Target, a maltogenic amylase-like C-terminal domain-containing protein from the Bacteroidota/Chlorobiota group: MTELYRTLSRLKKINPAIYDGIKSGDLVRLDENLDGKVIAFIREVEPNHILACFNLSGEEKAIQLSLGNYSGTYTDAFSGRSEALDDSAKIKLSPYGYAIFTKN

Starting design, a 79-residue minibinder: DKKEFIVKIIIDALEALIEALSPKIKNDPDAREGLLKIIRAMAKQPKGISPDFTEELRRLLIKNDLGSLVDELDEALKQ

Folding the sequences together gives this model.
Amino acid sequence: MTELYRTLSRLKKINPAIYDGIKSGDLVRLDENLDGKVIAFIREVEPNHILACFNLSGEEKAIQLSLGNYSGTYTDAFSGRSEALDDSAKIKLSPYGYAIFTKN
Amino acid sequence: DKKEFIVKIIIDALEALIEALSPKIKNDPDAREGLLKIIRAMAKQPKGISPDFTEELRRLLIKNDLGSLVDELDEALKQ
């Protein structure tokens, strides 16, 4: 396997064109149009990337994420189940709840 | 093994959450409380996650200058 592909993948993680207007550096924020109490993002974690959502409030939240090129089949980090996630997927978060998914 | 990989994924996700919140966390009691409640819920997640998960949480909080939350986490987990 070529080290060049690994280097290029790491550099693409910081590509501003993937997430227009992001300020948090290494993260692809997905919560721009969500309630200010929900944080959602993509983060590269070799050899995977993660999709994480957090509800910082005491109210149940239902969210829909614009995943774009990050759409695909994910593994739920807690259950181990596969989930097909795309821009139509809805995620429900319990009060102070969370969801964490991984994808190769 | 697979349990250690899952713990690493969860800790990396929490680190990213802390980074996303860092402008708020010092001055917004609701954001701080929300973070603590999420972390507590994760630390009480049972079930074959590494027995060192709570220690990894403490190290993460200290690394990110949130050491003041370590005492609150420890008190919450003594229950």

The site was a largely hydrophobic face of the target's β-strands and adjoining loops. Binder helix 1 lay across target I39, F41, R43, I50 and I100, while helix 2 met target F54, L56, Y96 and Y98. All structures and binding effects described here came from computation rather than measurement.

## Design 1: A16G/I38A/A41L

Binder A16, in helix 1, had rested on target F41 and R43. In helix 2, I38 had packed against target F54, L56 and Y96, and A41 had grazed target Y98. The variant was flagged as probably looser than the running best, here the starting design. All three new residues made only glancing contacts in a shifted pose, suggesting that leucine could not offset the packing lost through two truncations.

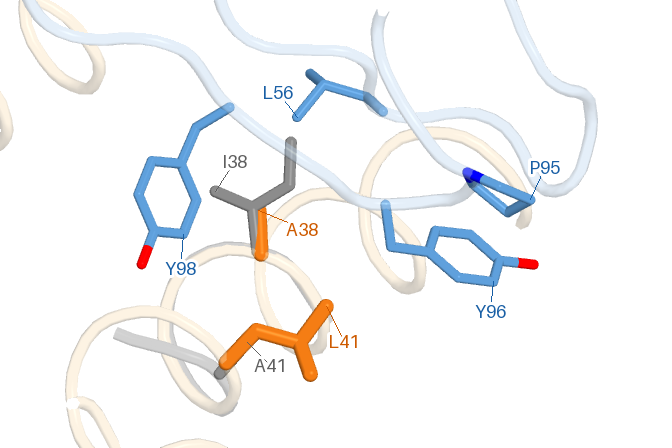
I38A and A41L near target L56, Y96 and Y98, with old side chains gray, new ones orange and target residues blue. In every panel, a dashed line is a polar contact in that particular model; a bond that most other predictions lack is treated as absent in the text.

## Design 2: I9V/S68Q

Binder I9, in helix 1, had touched target I50 and T102; S68, in helix 4, had no stable partner. All told, the variant was predicted to bind about as strongly as the running best and was not kept. The pose moved, but V9 retained both contacts and Q68 gained none, so the shorter branched side chain apparently sufficed.

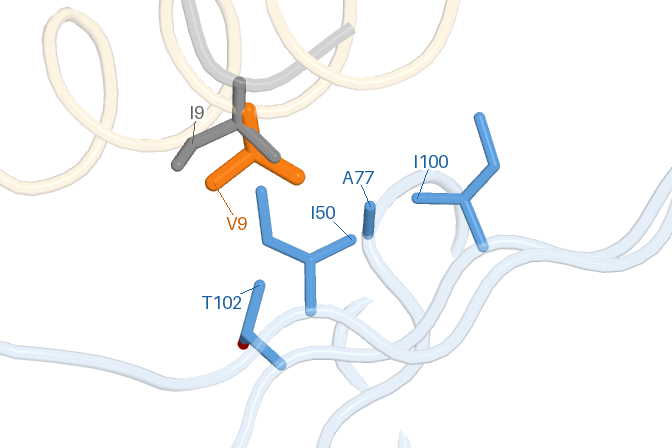
I9V beside target I50, I100 and T102.

## Design 3: I10F/A13L

In binder helix 1, I10 had contacted target F78 and I100, and A13 had sat against target I100. The prediction for I10F/A13L: a far worse binder. F10 kept only target F78, while L13 met target F41, I50 and I100. The pose shifted and binder E19 lost its salt bridge to target R43, possibly because leucine wedged the helix away from the strands.

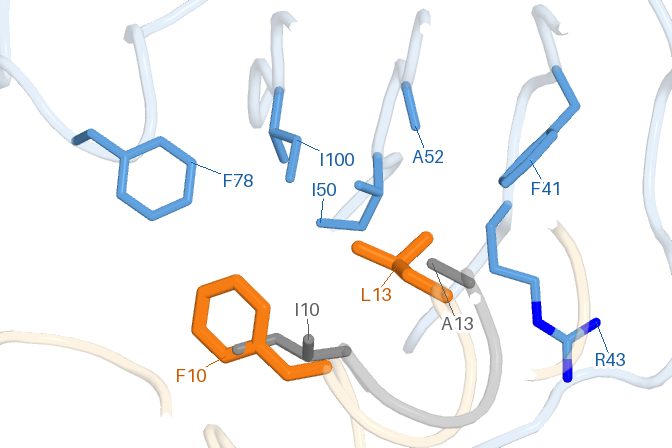
A13L and I10F among target F41, I50, F78 and I100.

## Design 4: L21V/I38Y

Binder L21, in helix 1, had lain against target I39 and L56, and I38 against target F54, L56 and Y96. With the running best as the baseline, L21V/I38Y sharply lowered predicted affinity. The binder could not be placed reliably, so contacts offered no explanation, although tyrosine may have been too bulky for position 38.

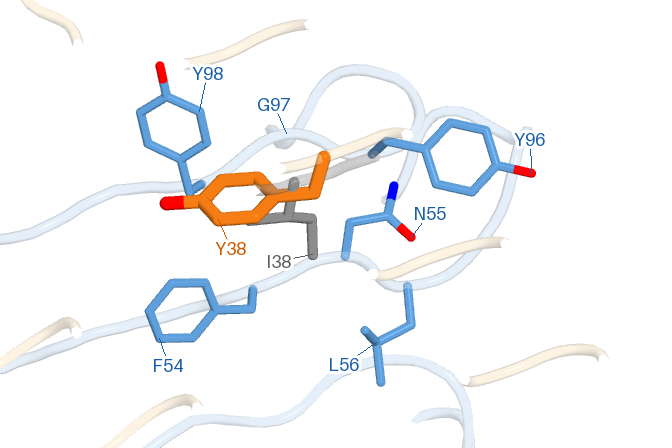
I38Y overlaid on the earlier pose, near target F54, L56 and Y96.

## Design 5: D12Q/L14A/L21A

Along binder helix 1, D12 had touched target V45, L14 had brushed target F54, and L21 had met target I39 and L56. Adding these replacements was expected to leave binding about the same, and they were not kept. In a shifted pose, Q12 added a backbone hydrogen bond with target R43, while both alanines largely left the interface. Gains and losses may have balanced.

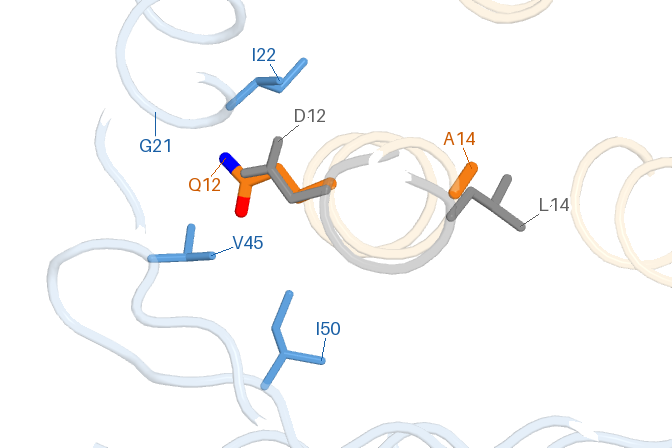
D12Q and L14A with target I22, V45 and I50.

## Design 6: F5L/I38V/Q45I

Binder F5, in helix 1, had grazed target N48, and I38 had contacted target F54, L56 and Y96. Loop residue Q45 had touched target F78 and hydrogen-bonded to target Y98. The variant was flagged as probably indistinguishable from the running best and set aside. L5 made no lasting contact, V38 kept target F54 and Y96, and I45 lay against target F78 and Y98. Valine seemingly preserved the essential packing at position 38.

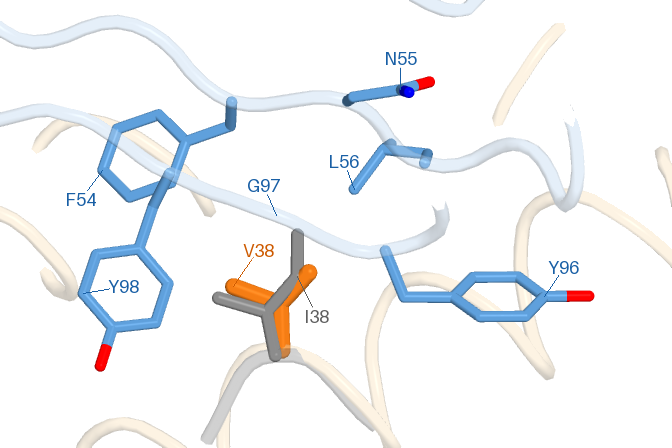
I38V beside target F54, L56 and Y96.

## Design 7: I9V/I38V/A41N

Binder I9 had met target I50 and T102, I38 had met target F54, L56 and Y96, and A41 had skimmed target Y98. All told, the variant was predicted to bind no differently and was not retained. N41 hydrogen-bonded to the backbone of target Y96, but V38 lost target L56 and helix 1 shed some packing, perhaps cancelling any gain.

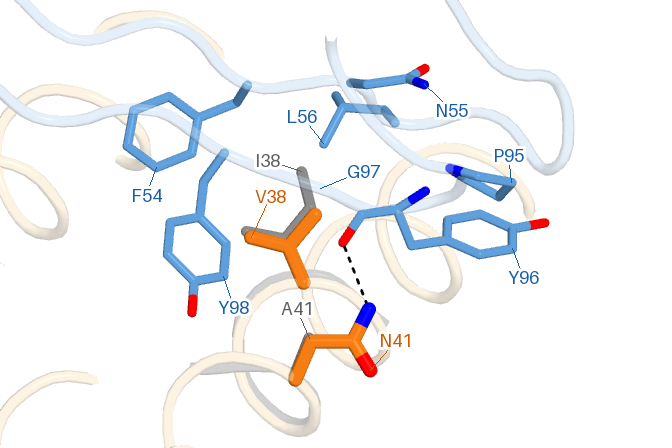
I38V and A41N near target F54, L56, Y96 and Y98.

## Design 8: L21V/G34I

Binder L21 had contacted target I39 and L56, while G34, in helix 2, had scarcely reached target L56 and Y96. The prediction for L21V/G34I: a worse binder. I34 engaged both of those neighbors, but the pose moved, I38 lost target L56, and V21 only grazed target I39. Because design 5 tolerated alanine at position 21, added bulk at 34 was the likelier cause.

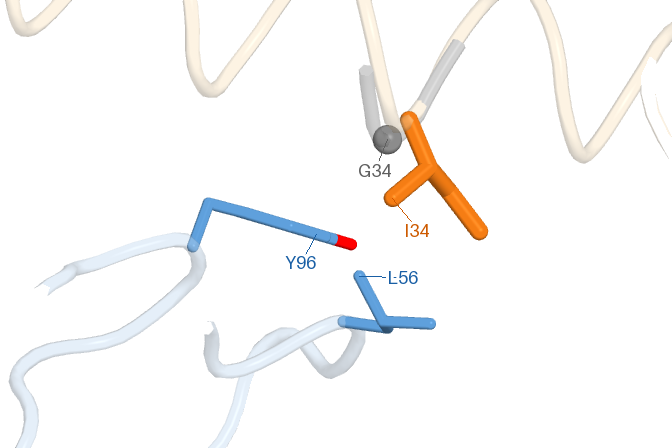
G34I beside target L56 and Y96.

## Design 9: I9M/K37V/I38Y

Binder I9 had touched target I50 and T102. In helix 2, binder K37 had leaned on target Y96, and I38 on target F54, L56 and Y96. Relative to the running best, the replacements greatly reduced computed affinity. No dependable pose emerged. The parallel with design 4 implicated I38Y, although neither design isolated it.

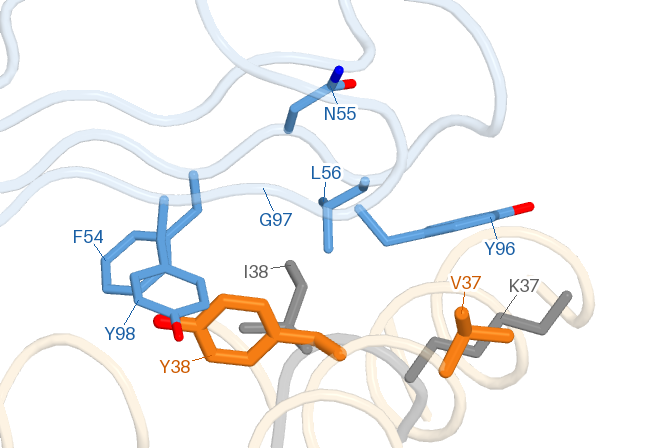
I38Y and K37V overlaid on the earlier pose, near target F54, L56 and Y96.

## Design 10: I9W/M42Y

Binder I9 had rested on target I50 and T102, and M42, in helix 2, on target Y98. Adding I9W/M42Y was expected to weaken binding. W9 additionally reached target N48 and A77, and Y42 target F54 and I100. These broader contacts did not explain the loss, though accommodating two large rings may have disturbed the overall fit.

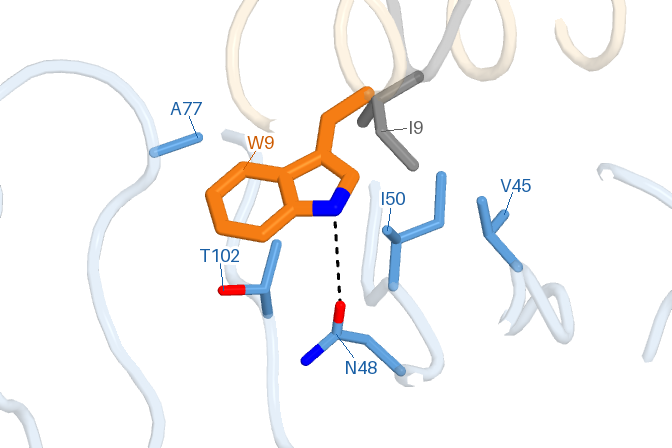
I9W among target N48, I50, A77 and T102.

## Design 11: I9V/A16T/A20I

In binder helix 1, I9 had contacted target I50 and T102, A16 target F41 and R43, and A20 target R29. The variant was flagged as probably tighter and became the running best. T16 added packing against target L27 and a hydrogen bond to target R43, while I20 spanned target L27, R29, I39 and F41. Since I9V had appeared neutral, the gain probably came from the larger residues at 16 and 20 filling space left by alanine.

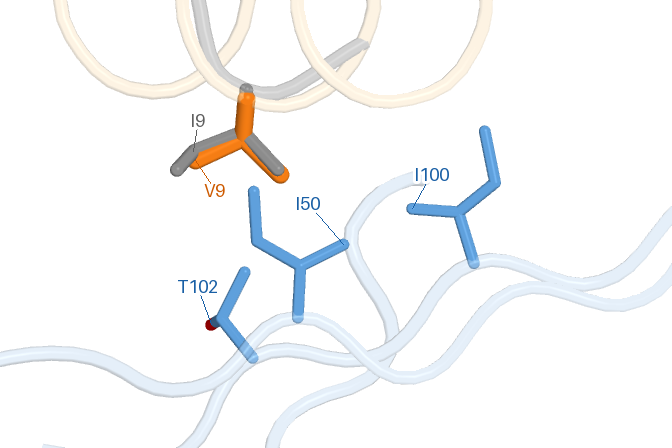
I9V near target I50, I100 and T102.

## Design 12: I10T/T16A

Binder I10 had touched target F78 and I100; T16 had contacted target L27 and F41 and hydrogen-bonded to target R43. All told, the variant was predicted to bind much like the running best and was not kept. T10 retained only target I100, and A16 only target F41. New bonds to target R43, a backbone hydrogen bond from binder D12 and a salt bridge from binder E15, may have compensated.

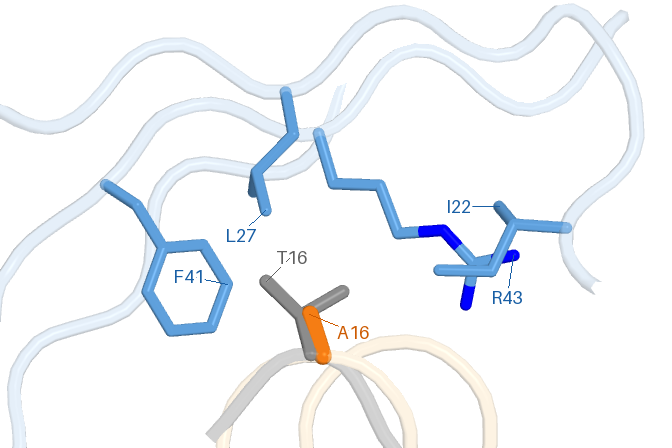
T16A beside target L27, F41 and R43.

## Design 13: I10Y/L21Q

Binder I10 had lain against target F78 and I100, and L21 against target L56. The prediction for I10Y/L21Q: no appreciable change in binding, so neither replacement was retained. Y10 also reached target A77 and Y98, and Q21 added target I39. Both positions seemed able to accommodate polar groups, without evident benefit from the extra contacts.

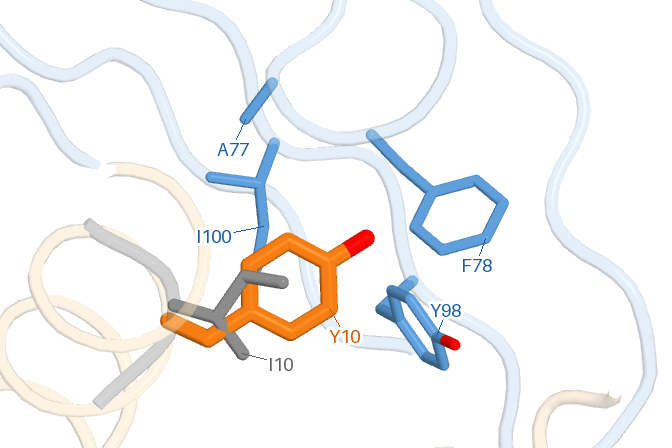
I10Y among target A77, F78, Y98 and I100.

## Design 14: L14S/I38M

Binder L14 and I38 had both packed against target F54, with I38 also meeting target L56 and Y96. Against the running best, L14S/I38M lowered predicted affinity substantially. In a shifted pose, S14 lost contact, and M38 exchanged target Y96 for target N55. A small polar residue and a flexible, unbranched one may together have loosened the hydrophobic cluster around target F54.

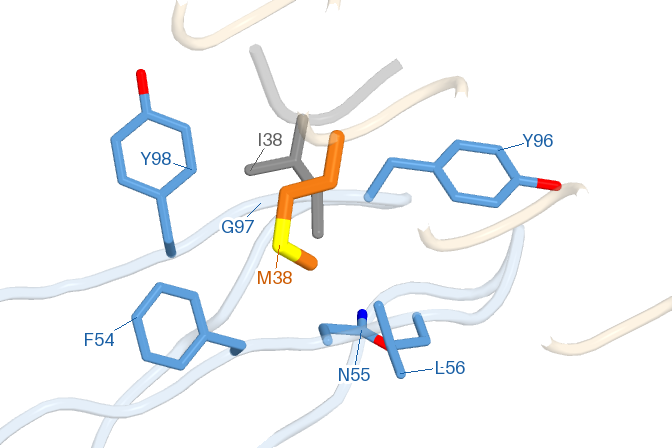
I38M near target F54, N55, L56 and Y96.

## Design 15: K37M/A41N

In binder helix 2, K37 had rested on target Y96, and A41 had brushed target Y98. Adding K37M/A41N was expected to tighten binding, and this design became the running best. M37 stayed against target Y96, N41 hydrogen-bonded to that residue's backbone, and binder D30 gained a salt bridge with target K37. Uncharged methionine may have suited the aromatic ring, complementing the amide's bond. That bond had brought no net gain in design 7, so neither replacement could be credited alone.

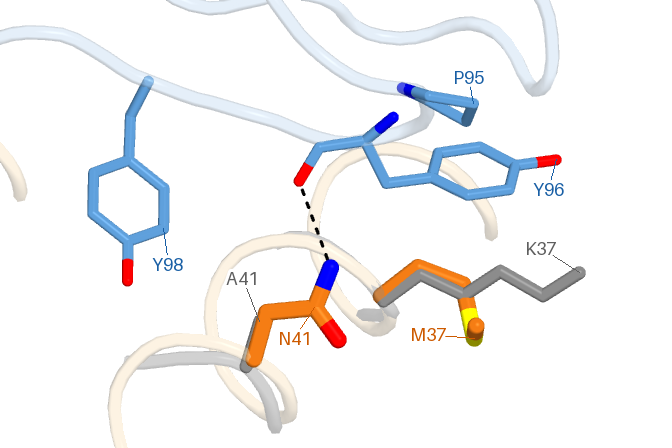
A41N and K37M beside target P95, Y96 and Y98.

## Design 16: T16A/Q45E

Binder T16 had engaged target L27, F41 and R43, and loop residue Q45 had hydrogen-bonded to target Y98. The variant was flagged as probably looser than the running best. E45 kept its hydrogen bond, but A16 touched only target F41, and binder E19 lost its salt bridge to target R43. That bridge had survived T16A in design 12, so its loss, or the new charge at 45, may have mattered.

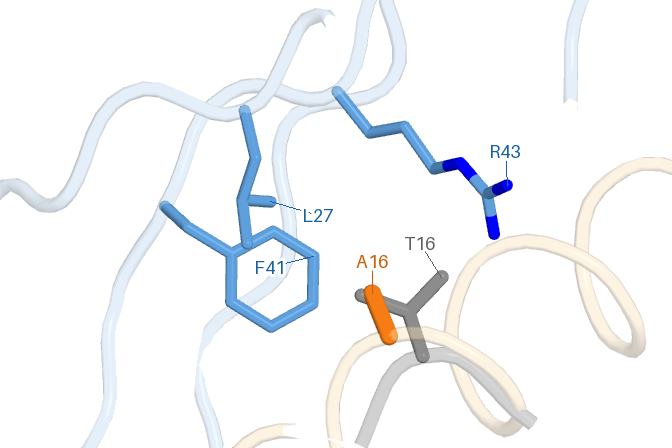
T16A with target L27, F41 and R43.

## Design 17: E19D/A31P

Binder E19, in helix 1, had formed a salt bridge with target R43; A31, in helix 2, had no regular partner. All told, the variant was predicted to bind more weakly. D19 lost contact, and P31 only skimmed target L56. Aspartate was probably too short to reach the arginine, and proline may also have strained its helix.

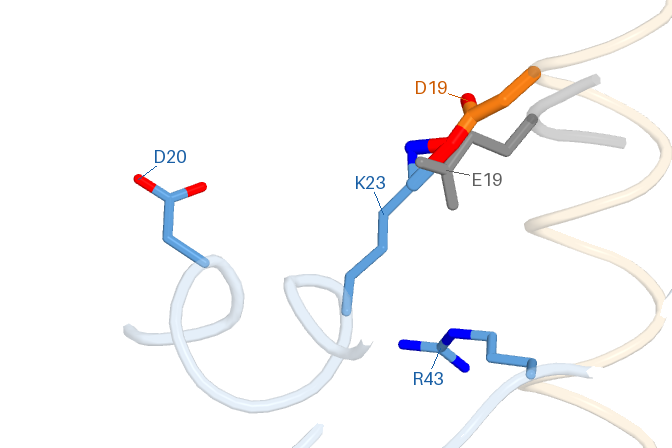
E19D near target D20, K23 and R43.

## Design 18: A13M/L17W/I20Q

Along one face of binder helix 1, A13 had met target I100, L17 target I39 and F54, and I20 target R29, I39 and F41. The prediction for this combination: a much worse binder. M13 moved to target F41, W17 added that same neighbor, and Q20 touched only target L27. Binder T16 and E19 lost interactions with target R43. Added bulk probably displaced the helix, echoing design 3, while glutamine gave up hydrophobic packing.

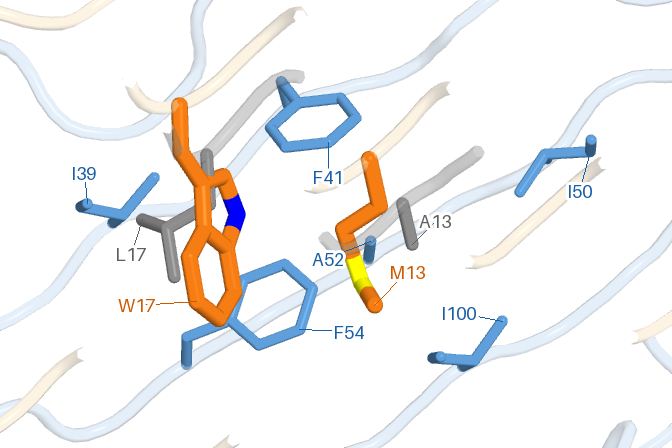
A13M and L17W among target I39, F41, F54 and I100.

## Design 19: K8R/D12L/T16A

In binder helix 1, K8 had grazed target V45, D12 had grazed target V45 and I50, and T16 had engaged target L27, F41 and R43. With the running best as the baseline, the replacements lowered modelled affinity. R8 brushed target L11, L12 spread over target I18, R43, V45 and I50, and A16 kept only target F41. The shifted pose broke the salt bridges of binder E19 and D30, which may have outweighed the new packing.

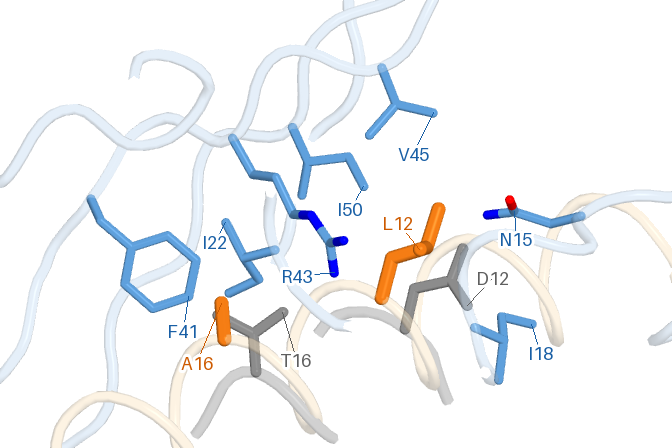
D12L and T16A with target I18, F41, R43, V45 and I50.

## Final design and target preferences

Design 15 was best overall, carrying I9V/A16T/A20I/K37M/A41N, and was predicted to bind far better than the start: DKKEFIVKVIIDALETLIEILSPKIKNDPDAREGLLMIIRNMAKQPKGISPDFTEELRRLLIKNDLGSLVDELDEALKQ

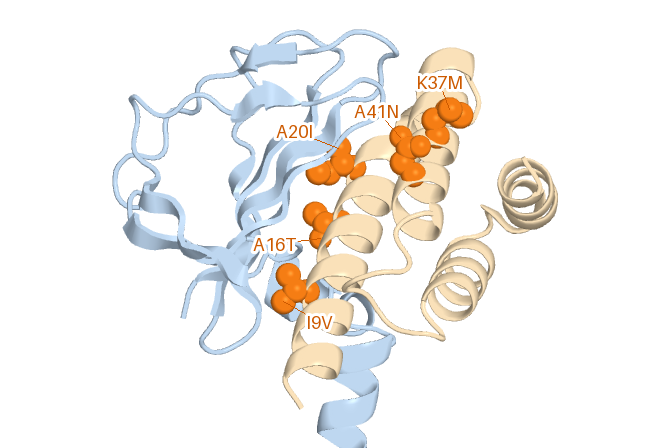
The final complex, with the target pale blue, the binder pale orange and side chains that differ from the start as orange spheres.

On binder helix 1, the predictions favored a compact hydrophobic face: valine or isoleucine at 9, alanine at 13, leucine at 14 and 17, and isoleucine at 20 over target I39 and F41. Target R43 was best served by threonine at 16 and the reach of glutamate at 19. On helix 2, they favored a β-branched aliphatic residue at 38 against target F54 and Y96, together with methionine at 37 and asparagine at 41, which engaged target Y96. Binder positions 10 and 21 were more permissive.

The predictions disfavored designs with bulky residues at 13, 17 or 34, paired aromatics at 9 and 42, or alanine, methionine or tyrosine at 38, although each was tested alongside other replacements. Extra contacts were generally unrewarded when they shifted the pose, so the preferred side chains filled gaps while leaving both helices in place.